# Mutating a minibinder against a UspA domain-containing protein

The target was a UspA domain-containing protein from Alcaligenaceae.

Target sequence: MKRILIPVDGSQHAVHAVRAMLQARGYDPVERVELLTVQIPLQAGKIGRGLSQADIDAYHQEEGQAALREASALLTEAGVPFGQRVETGATAETIARVAAEIDADEIFMGTRGLGSASALFMGSVATKVLHLTALPVTLVK

Starting binder sequence: QPVPPGYRILLLRVIGENGRSHAFRALVLTGKAVKERAAKLSPEERRRLYAEYRRQLERIVAEALRRAAQ

Backbone model:
């Protein structure tokens, strides 16, 4: 049984990666999924524009919960046990850190995220993740 | 099968748009080995080392994505 980390950003590309994992699970049984969304921190300069750190934290939690919603519904419907995690920070570094923290067996990632224009950027994230972790990585086109 | 010291096998799978799965394996330095090499270098040399290893991984990913499109 495998523990799988799936980074999601609320896009349909992230949902597609979850669907692909669900279609593949008959080949490799899945014990648990951890859904992870990594929010890019709002810059400190925006704090001086009327936003407190508490306001920034609440914003990231709300955006993170929105990003997790559809993927969570898919896992619920499929009866797959899962957890949810909202983090802020550098995307690839956070993915690698969380994978180690939850003792993941592999990582499933979409090759596109944050919209269709992000496909080349997500490739850069995947490259960094491959550098930072020894875990098997599945990329979903 | 034996992996040289400081190296690991990178395991990468690509699921293409048609749902077909393609598995790729490559021999790469571990993050620990890269950090150990970087610790002995000037800041400029360190940046070059990281850029070189990043490009190597980018080539592996690009090749995997290209083959999965076939």
């Amino acid at each position: 049984m495998k523990r799988i980390l799936i980074p999601v950003d609320g896009s349909q590309h992230a949902v597609h990666a979850v669907r692909a994992m669900l279609q593949a699970r008959g080949y490799d049984p899945v014990e648990r999924v951890e859904l992870l969304t990594v929010q890019i921190p709002l810059q400190a300069g925006k704090i001086g524009r009327g936003l407190s750190q508490a306001d920034i934290d609440a914003y990231h939690q709300e955006e993170g919960q929105a990003a997790l919603r559809e993927a969570s519904a898919l896992l619920t419907e499929a009866g797959v046990p899962f957890g949810q995690r909202v983090e802020t920070g550098a995307t690839a570094e956070t993915i690698a850190r969380v994978a180690a923290e939850i003792d993941a067996d592999e990582i499933f990632m979409g090759t596109r995220g944050l919209g269709s224009a992000s496909a080349l950027f997500m490739g850069s994230v995947a490259t960094k993740v491959l550098h930072l972790t020894a875990l098997p990585v599945t990329l979903v086109k | 099968q034996p992996v040289p010291p400081g190296y690991r096998i990178l395991l990468l799978r690509v699921i293409g748009e048609n749902g077909r799965s393609h598995a790729f394996r490559a021999l790469v330095l571990t993050g620990k080995a890269v950090k150990e090499r970087a610790a002995k270098l000037s800041p400029e040399e360190r940046r070059r080392l990281y850029a070189e290893y990043r490009r190597q991984l980018e080539r592996i990913v690009a090749e995997a994505l290209r083959r999965a499109a076939q």

All structures and binding outcomes described here were computed, not measured.

1. G16D replaced a glycine in the binder's second strand that only grazed target Lys141. The design was a better predicted binder and became the parent, the basis for subsequent mutations. Asp16 made equally little contact, so the gain may have come from longer-range attraction between its negative charge and the lysine.

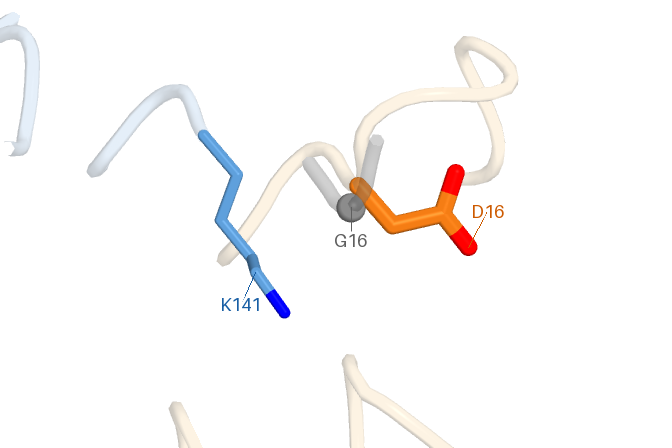
G16D near target Lys141, with the old residue gray, the new side chain orange and the target blue. These views use one predicted model apiece and draw its polar contacts as dashes; the description keeps to bonds found in a majority of the models.

2. L11Y changed a second-strand leucine resting on target Pro136, and A68W a second-helix alanine just reaching target Lys141. The pair was predicted to be highly damaging. Tyr11 kept the leucine's contacts, but Trp68 found no steady partner. Binder Leu65 gained target Phe121, while binder Leu12 lost target Val137, suggesting that added bulk had disturbed the fit.

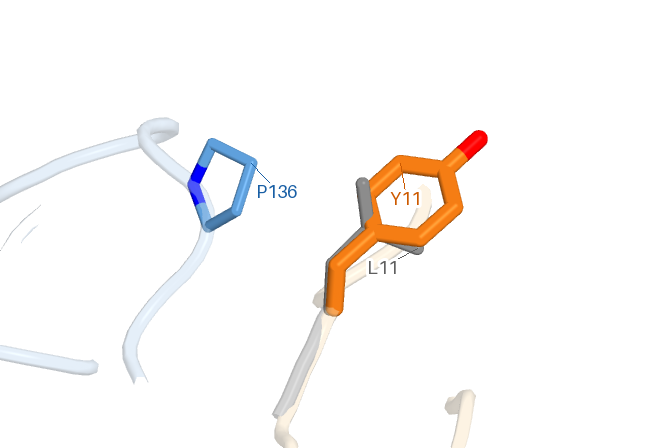
L11Y beside target Pro136.

3. L11D altered the same leucine, which both lay against target Pro136 and paired its backbone with target Val137. This was predicted to weaken binding. Asp11 preserved both interactions, but a carboxylate probably suited the nonpolar proline ring less well.

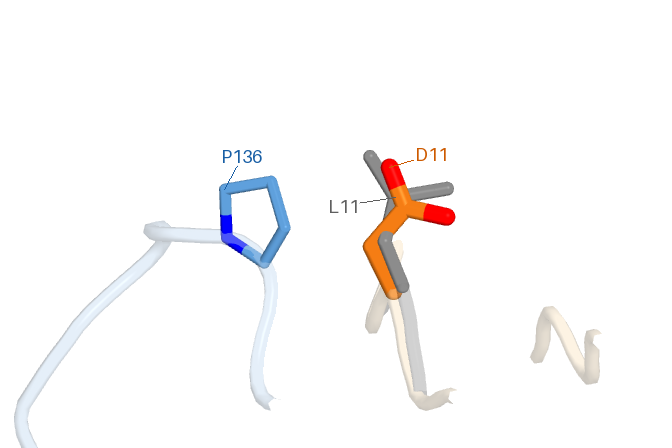
L11D beside target Pro136.

4. L10Y and E17D changed two binder loop residues: Leu10 leaned on target Leu130, and Glu17 brushed target Lys141. The design was far inferior to the parent by the score. It could not be placed reliably on the target, leaving no contacts to explain the loss.

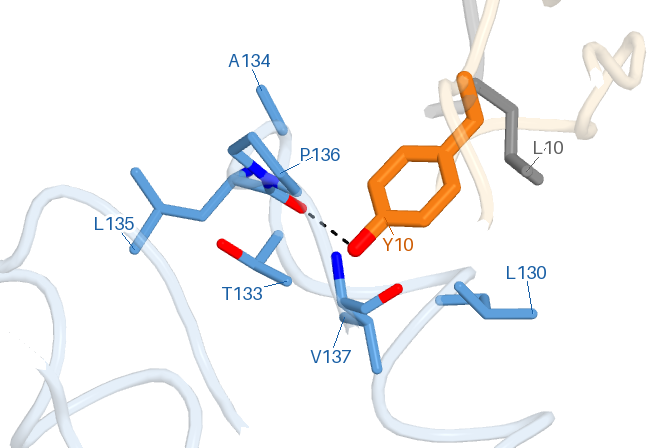
L10Y with target Leu130 and Thr133 through Val137.

5. R13S removed a second-strand arginine that formed salt bridges with target Asp28 and Glu106 and a hydrogen bond with Thr138, while D16N neutralized the aspartate near target Lys141. Together they were predicted to be tolerated, and the parent stayed. Ser13 retained packing on target Thr138 and backbone bonds to Val137 and Leu139, hinting that strand pairing mattered more than the salt bridges.

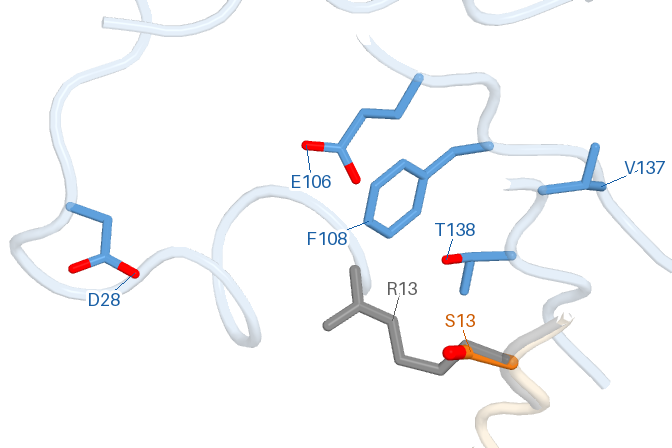
R13S with target Asp28, Glu106, Phe108, Val137 and Thr138.

6. I15T replaced a second-strand isoleucine nestled against target Ala20, Thr138 and Val140, and R54E reversed a second-helix charge at the edge of target Thr127. A much poorer predicted binder resulted, with no dependable bound arrangement. Threonine may have been too small and polar for the isoleucine's site, although the charge reversal could also have been responsible.

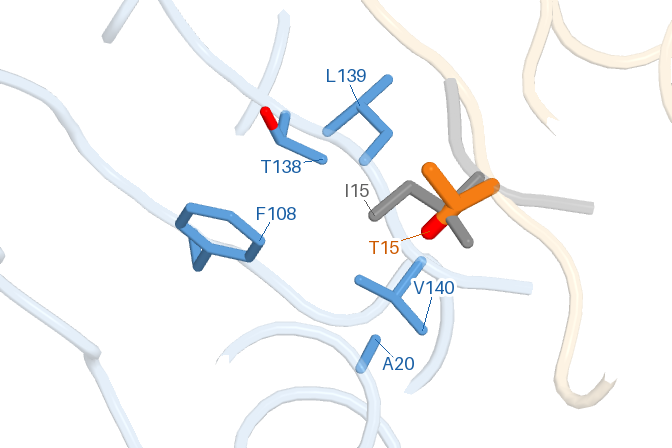
I15T among target Ala20, Phe108, Thr138, Leu139 and Val140.

7. V61P put proline in the binder's second helix, where valine lightly touched target Thr127, Leu130 and Leu139. Predicted binding weakened. Pro61 did pack against target Leu130, but proline lacks the backbone amide hydrogen that a helix uses, so it probably strained the helix.

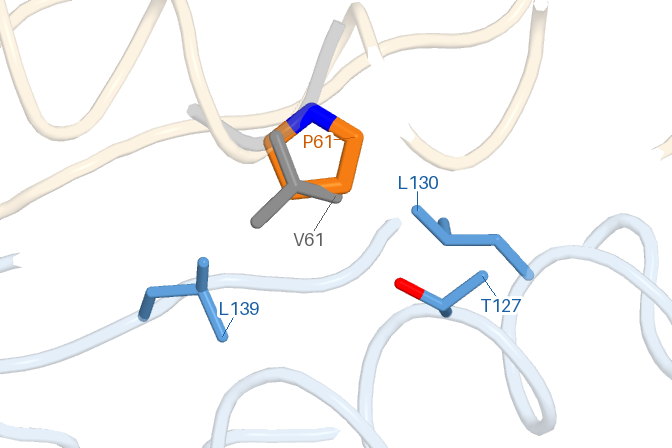
V61P facing target Thr127, Leu130 and Leu139.

8. D16A trimmed the binder aspartate that grazed target Lys141. The design was inferior by the score. Ala16 touched the lysine just as faintly, so contacts did not explain the difference. Both alanine and glycine fared worse than aspartate, whereas asparagine was tolerated alongside R13S, suggesting that polarity might suffice without a charge.

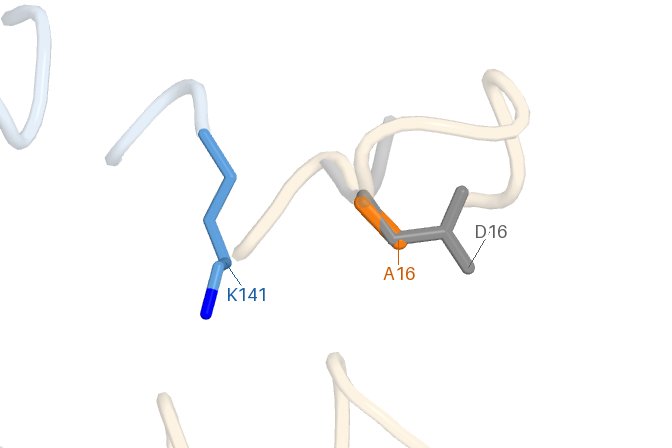
D16A near target Lys141.

9. R8Y replaced a first-strand arginine that hydrogen-bonded to the backbone of target Leu130 and rested on Ala134. The mutation was predicted to be damaging. Tyr8 reproduced both contacts; perhaps the positive charge had mattered, since this end of the target helix presented partially negative carbonyl oxygens.

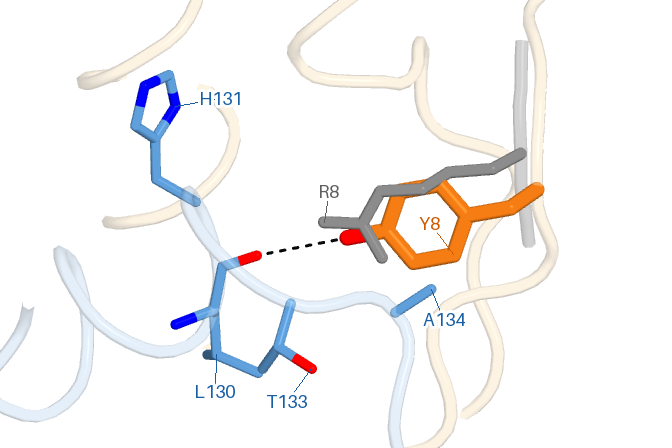
R8Y with target Leu130, His131, Thr133 and Ala134.

10. V14R, E58M and L65A came together. In the binder's second strand, Val14 lay against target Lys141; in its second helix, Glu58 met target Thr127, and Leu65 skimmed target Thr111, Leu139 and Lys141. The combination was predicted to weaken binding greatly, and no trustworthy complex emerged. Arginine might have repelled the lysine, but the three effects could not be separated.

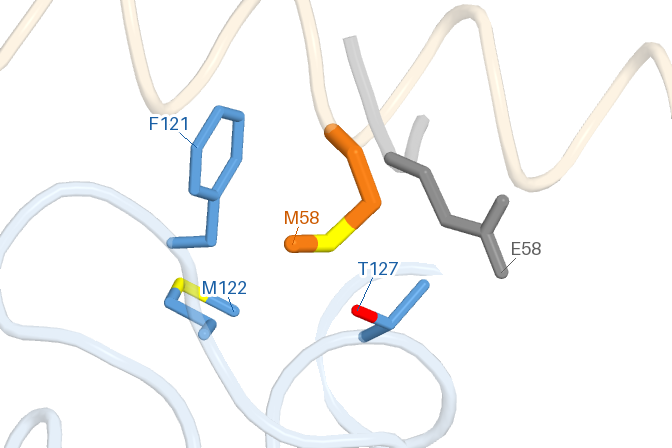
E58M near target Phe121, Met122 and Thr127.

11. E58N, L65A and R66L all fell in the binder's second helix. Glu58 touched target Thr127, Leu65 barely reached target Thr111, Leu139 and Lys141, and Arg66 had no consistent partner. This was a far poorer predicted binder. Asn58 hydrogen-bonded to target Thr127 and binder Val61 gained target Met122 and Leu139, but Ala65 only brushed target Lys141 and binder Leu12 lost target Val137. Shrinking position 65 was one plausible cause.

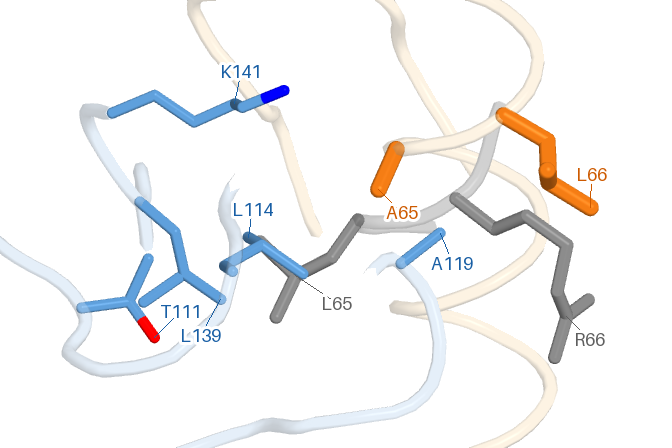
L65A and R66L with target Thr111, Leu114, Ala119, Leu139 and Lys141.

12. L11D and L65F changed the binder leucine on target Pro136 and the one loosely facing target Thr111, Leu139 and Lys141. The pair was predicted to be advantageous, and both entered the parent. Asp11 kept the old contacts, while Phe65 packed against target Thr111, Phe121, Leu139, Val140 and Lys141. Among other shifts, binder Asn18 gained a backbone hydrogen bond to target Arg25, and binder Arg8, Leu12 and Val14 lost some packing. Because L11D alone had harmed the same parent, the gain pointed to phenylalanine, whose ring probably filled space that leucine left open.

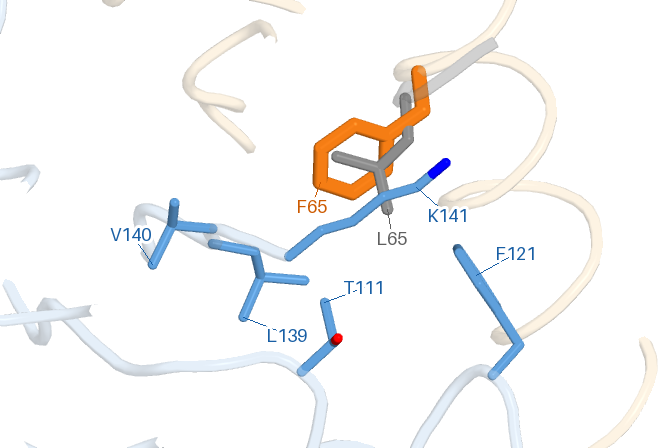
L65F, with the old binder overlaid on the new pose, among target Thr111, Phe121, Leu139, Val140 and Lys141.

13. L12I, N18Q and F65N altered the binder's strand leucine on target Leu139, its loop asparagine bonded to target Arg25, and the newly placed ring. The design was far inferior by the score. The binder shifted: Ile12 made only faint contacts, Asn65 merely grazed target Leu120 and Lys141, and binder residues 18, 19 and 21 lost their bonds to target Arg25. Losing the aromatic packing likely contributed, though it was not tested alone.

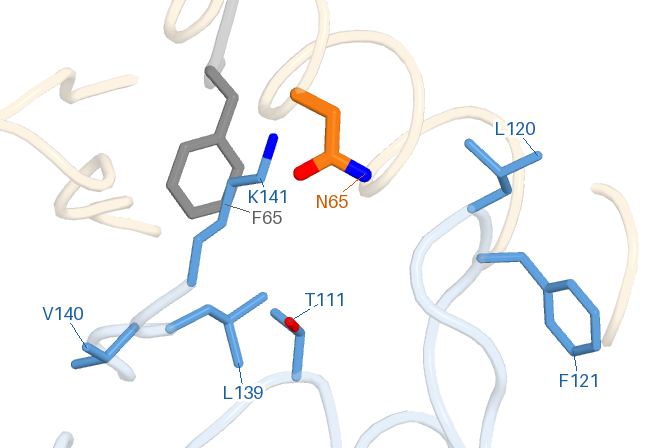
F65N with target Thr111, Leu120, Phe121 and Leu139 through Lys141.

14. V14F enlarged a second-strand valine that just reached target Leu139, and R20Q replaced a third-strand arginine lying against target Arg25 despite their like charges. Predicted binding fell sharply. Phe14 packed against target Leu139 and Lys141, but Gln20 lost contact, and backbone bonds from binder Asn18, Gly19 and Ser21 to target Arg25 disappeared. Those losses may have outweighed the added packing and relief of repulsion.

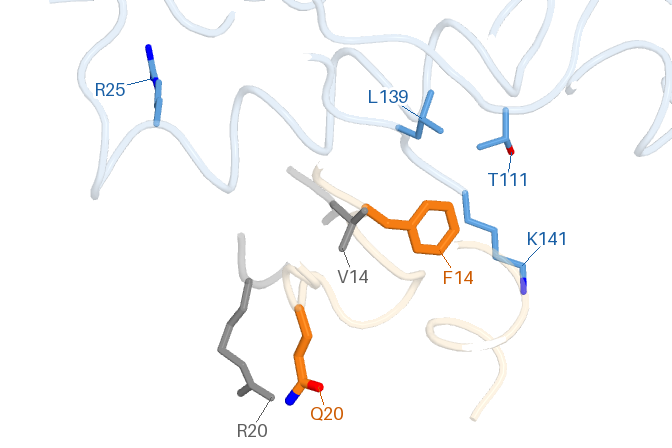
V14F and R20Q with target Arg25, Thr111, Leu139 and Lys141.

15. L29P changed a fourth-strand binder leucine with no lasting target contact. It was predicted to be tolerated but was not kept. Pro29 also stayed clear of the target, and binder Val34 lost its contact with target His131, apparently at little cost.

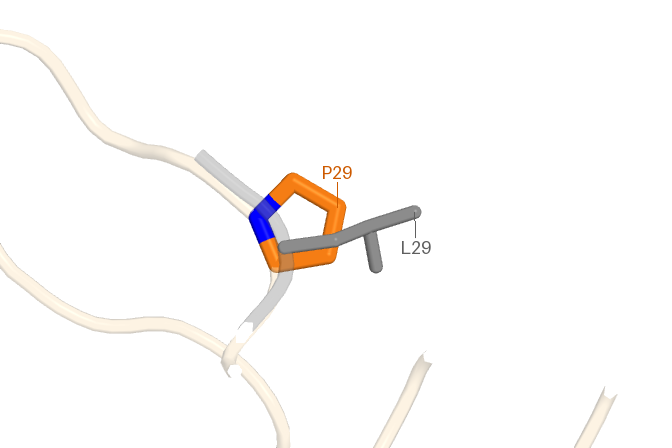
L29P, with no target residue near enough to draw.

16. F24P, G31K and K35E changed a binder loop and the first helix. Gly31 lightly touched target His131, while Phe24 and Lys35 had no steady target partners. The trio was predicted to strengthen binding and was carried forward. Lys31 lay against target His131 and Leu132, whereas Pro24 and Glu35 remained off the interface. Elsewhere, binder Arg8 and Leu12 regained packing, binder Arg13 no longer sat near the like charge of target Lys2, and binder Asn18 lost its bond to target Arg25. Lysine's long chain plausibly helped, but no design isolated it.

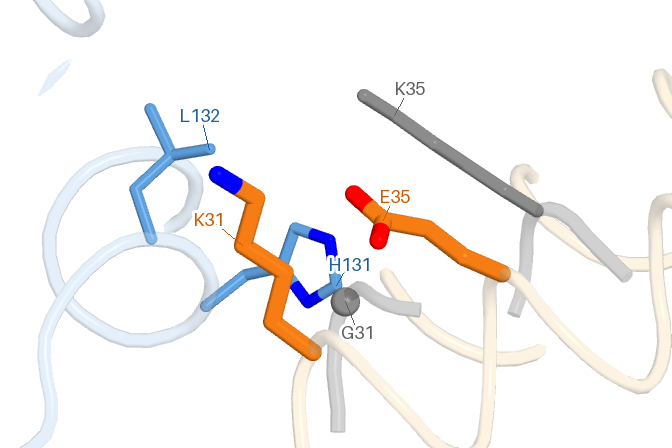
G31K and K35E with target His131 and Leu132.

17. Y53L replaced a second-helix tyrosine resting on target His131. The design was level with the parent by the score and was not adopted. Neither Leu53 nor binder Lys31 now packed against that histidine, suggesting that these contacts were dispensable.

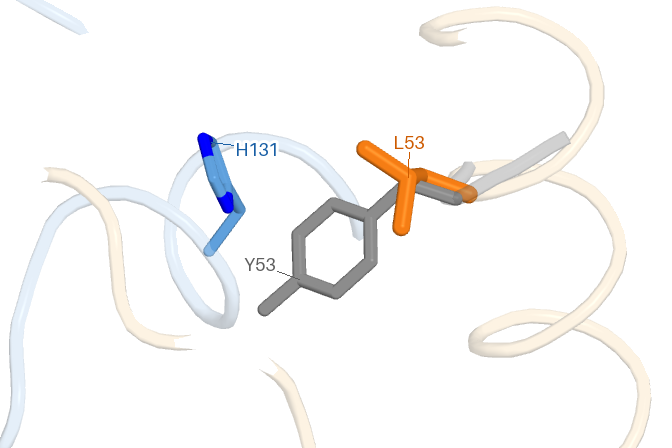
Y53L near target His131.

18. A62L enlarged a second-helix alanine that made no regular contact with the target. Predicted binding was essentially unchanged, and the parent stood. Leu62 found no steady partner either, which probably explained the neutral result.

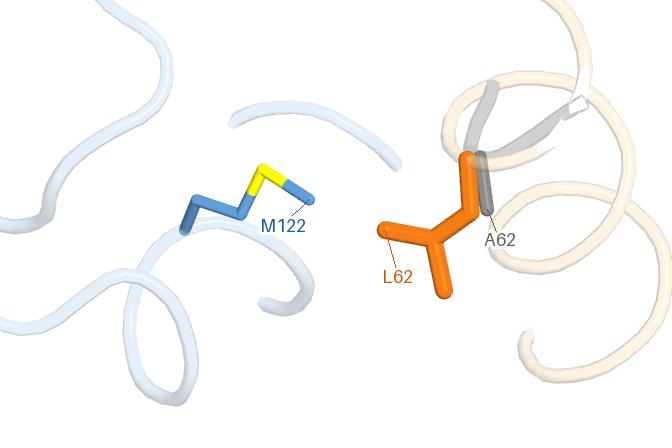
A62L near target Met122.

The best overall was design 16, a far better predicted binder than the start, with a confidently modelled interface. It carried L11D, G16D, F24P, G31K, K35E and L65F.

Final sequence: QPVPPGYRILDLRVIDENGRSHAPRALVLTKKAVEERAAKLSPEERRRLYAEYRRQLERIVAEAFRRAAQ

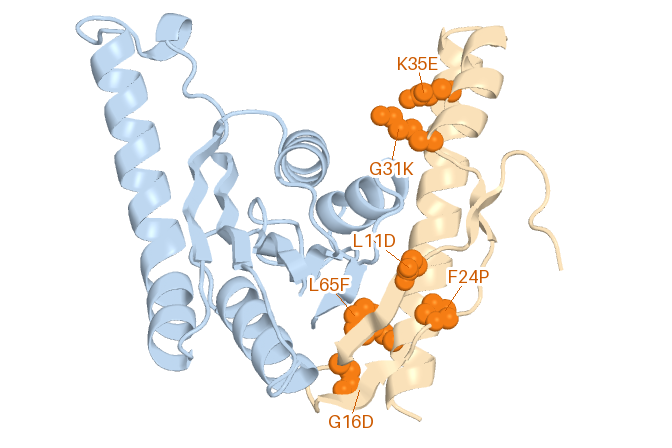
The final complex, with the target pale blue, the binder pale orange and side chains differing from the start as orange spheres.

The predictions favored a binder whose residues 11, 13 and 15 paired their backbones with target Val137, Leu139 and Lys141. Nonpolar side chains accompanied that pairing: binder Leu10 and Leu12 on target Leu130, Ile15 on target Val140, and Val61 on target Met122 and Leu139. The clearest preferences were for a large aromatic residue at binder position 65, aspartate or possibly another polar residue at 16, and arginine over tyrosine at 8. Leucine beat aspartate at 11 when compared directly, even though aspartate was carried along. Lysine at 31 was favored only as part of a group, while the Arg13 salt bridges and the Tyr53 ring appeared optional.

The predictions disfavored proline at helical position 61. With less certainty, because the mutations came in combinations, they also argued against small or polar residues at 65, threonine at 15, and bulkier side chains at 10, 11 and 14.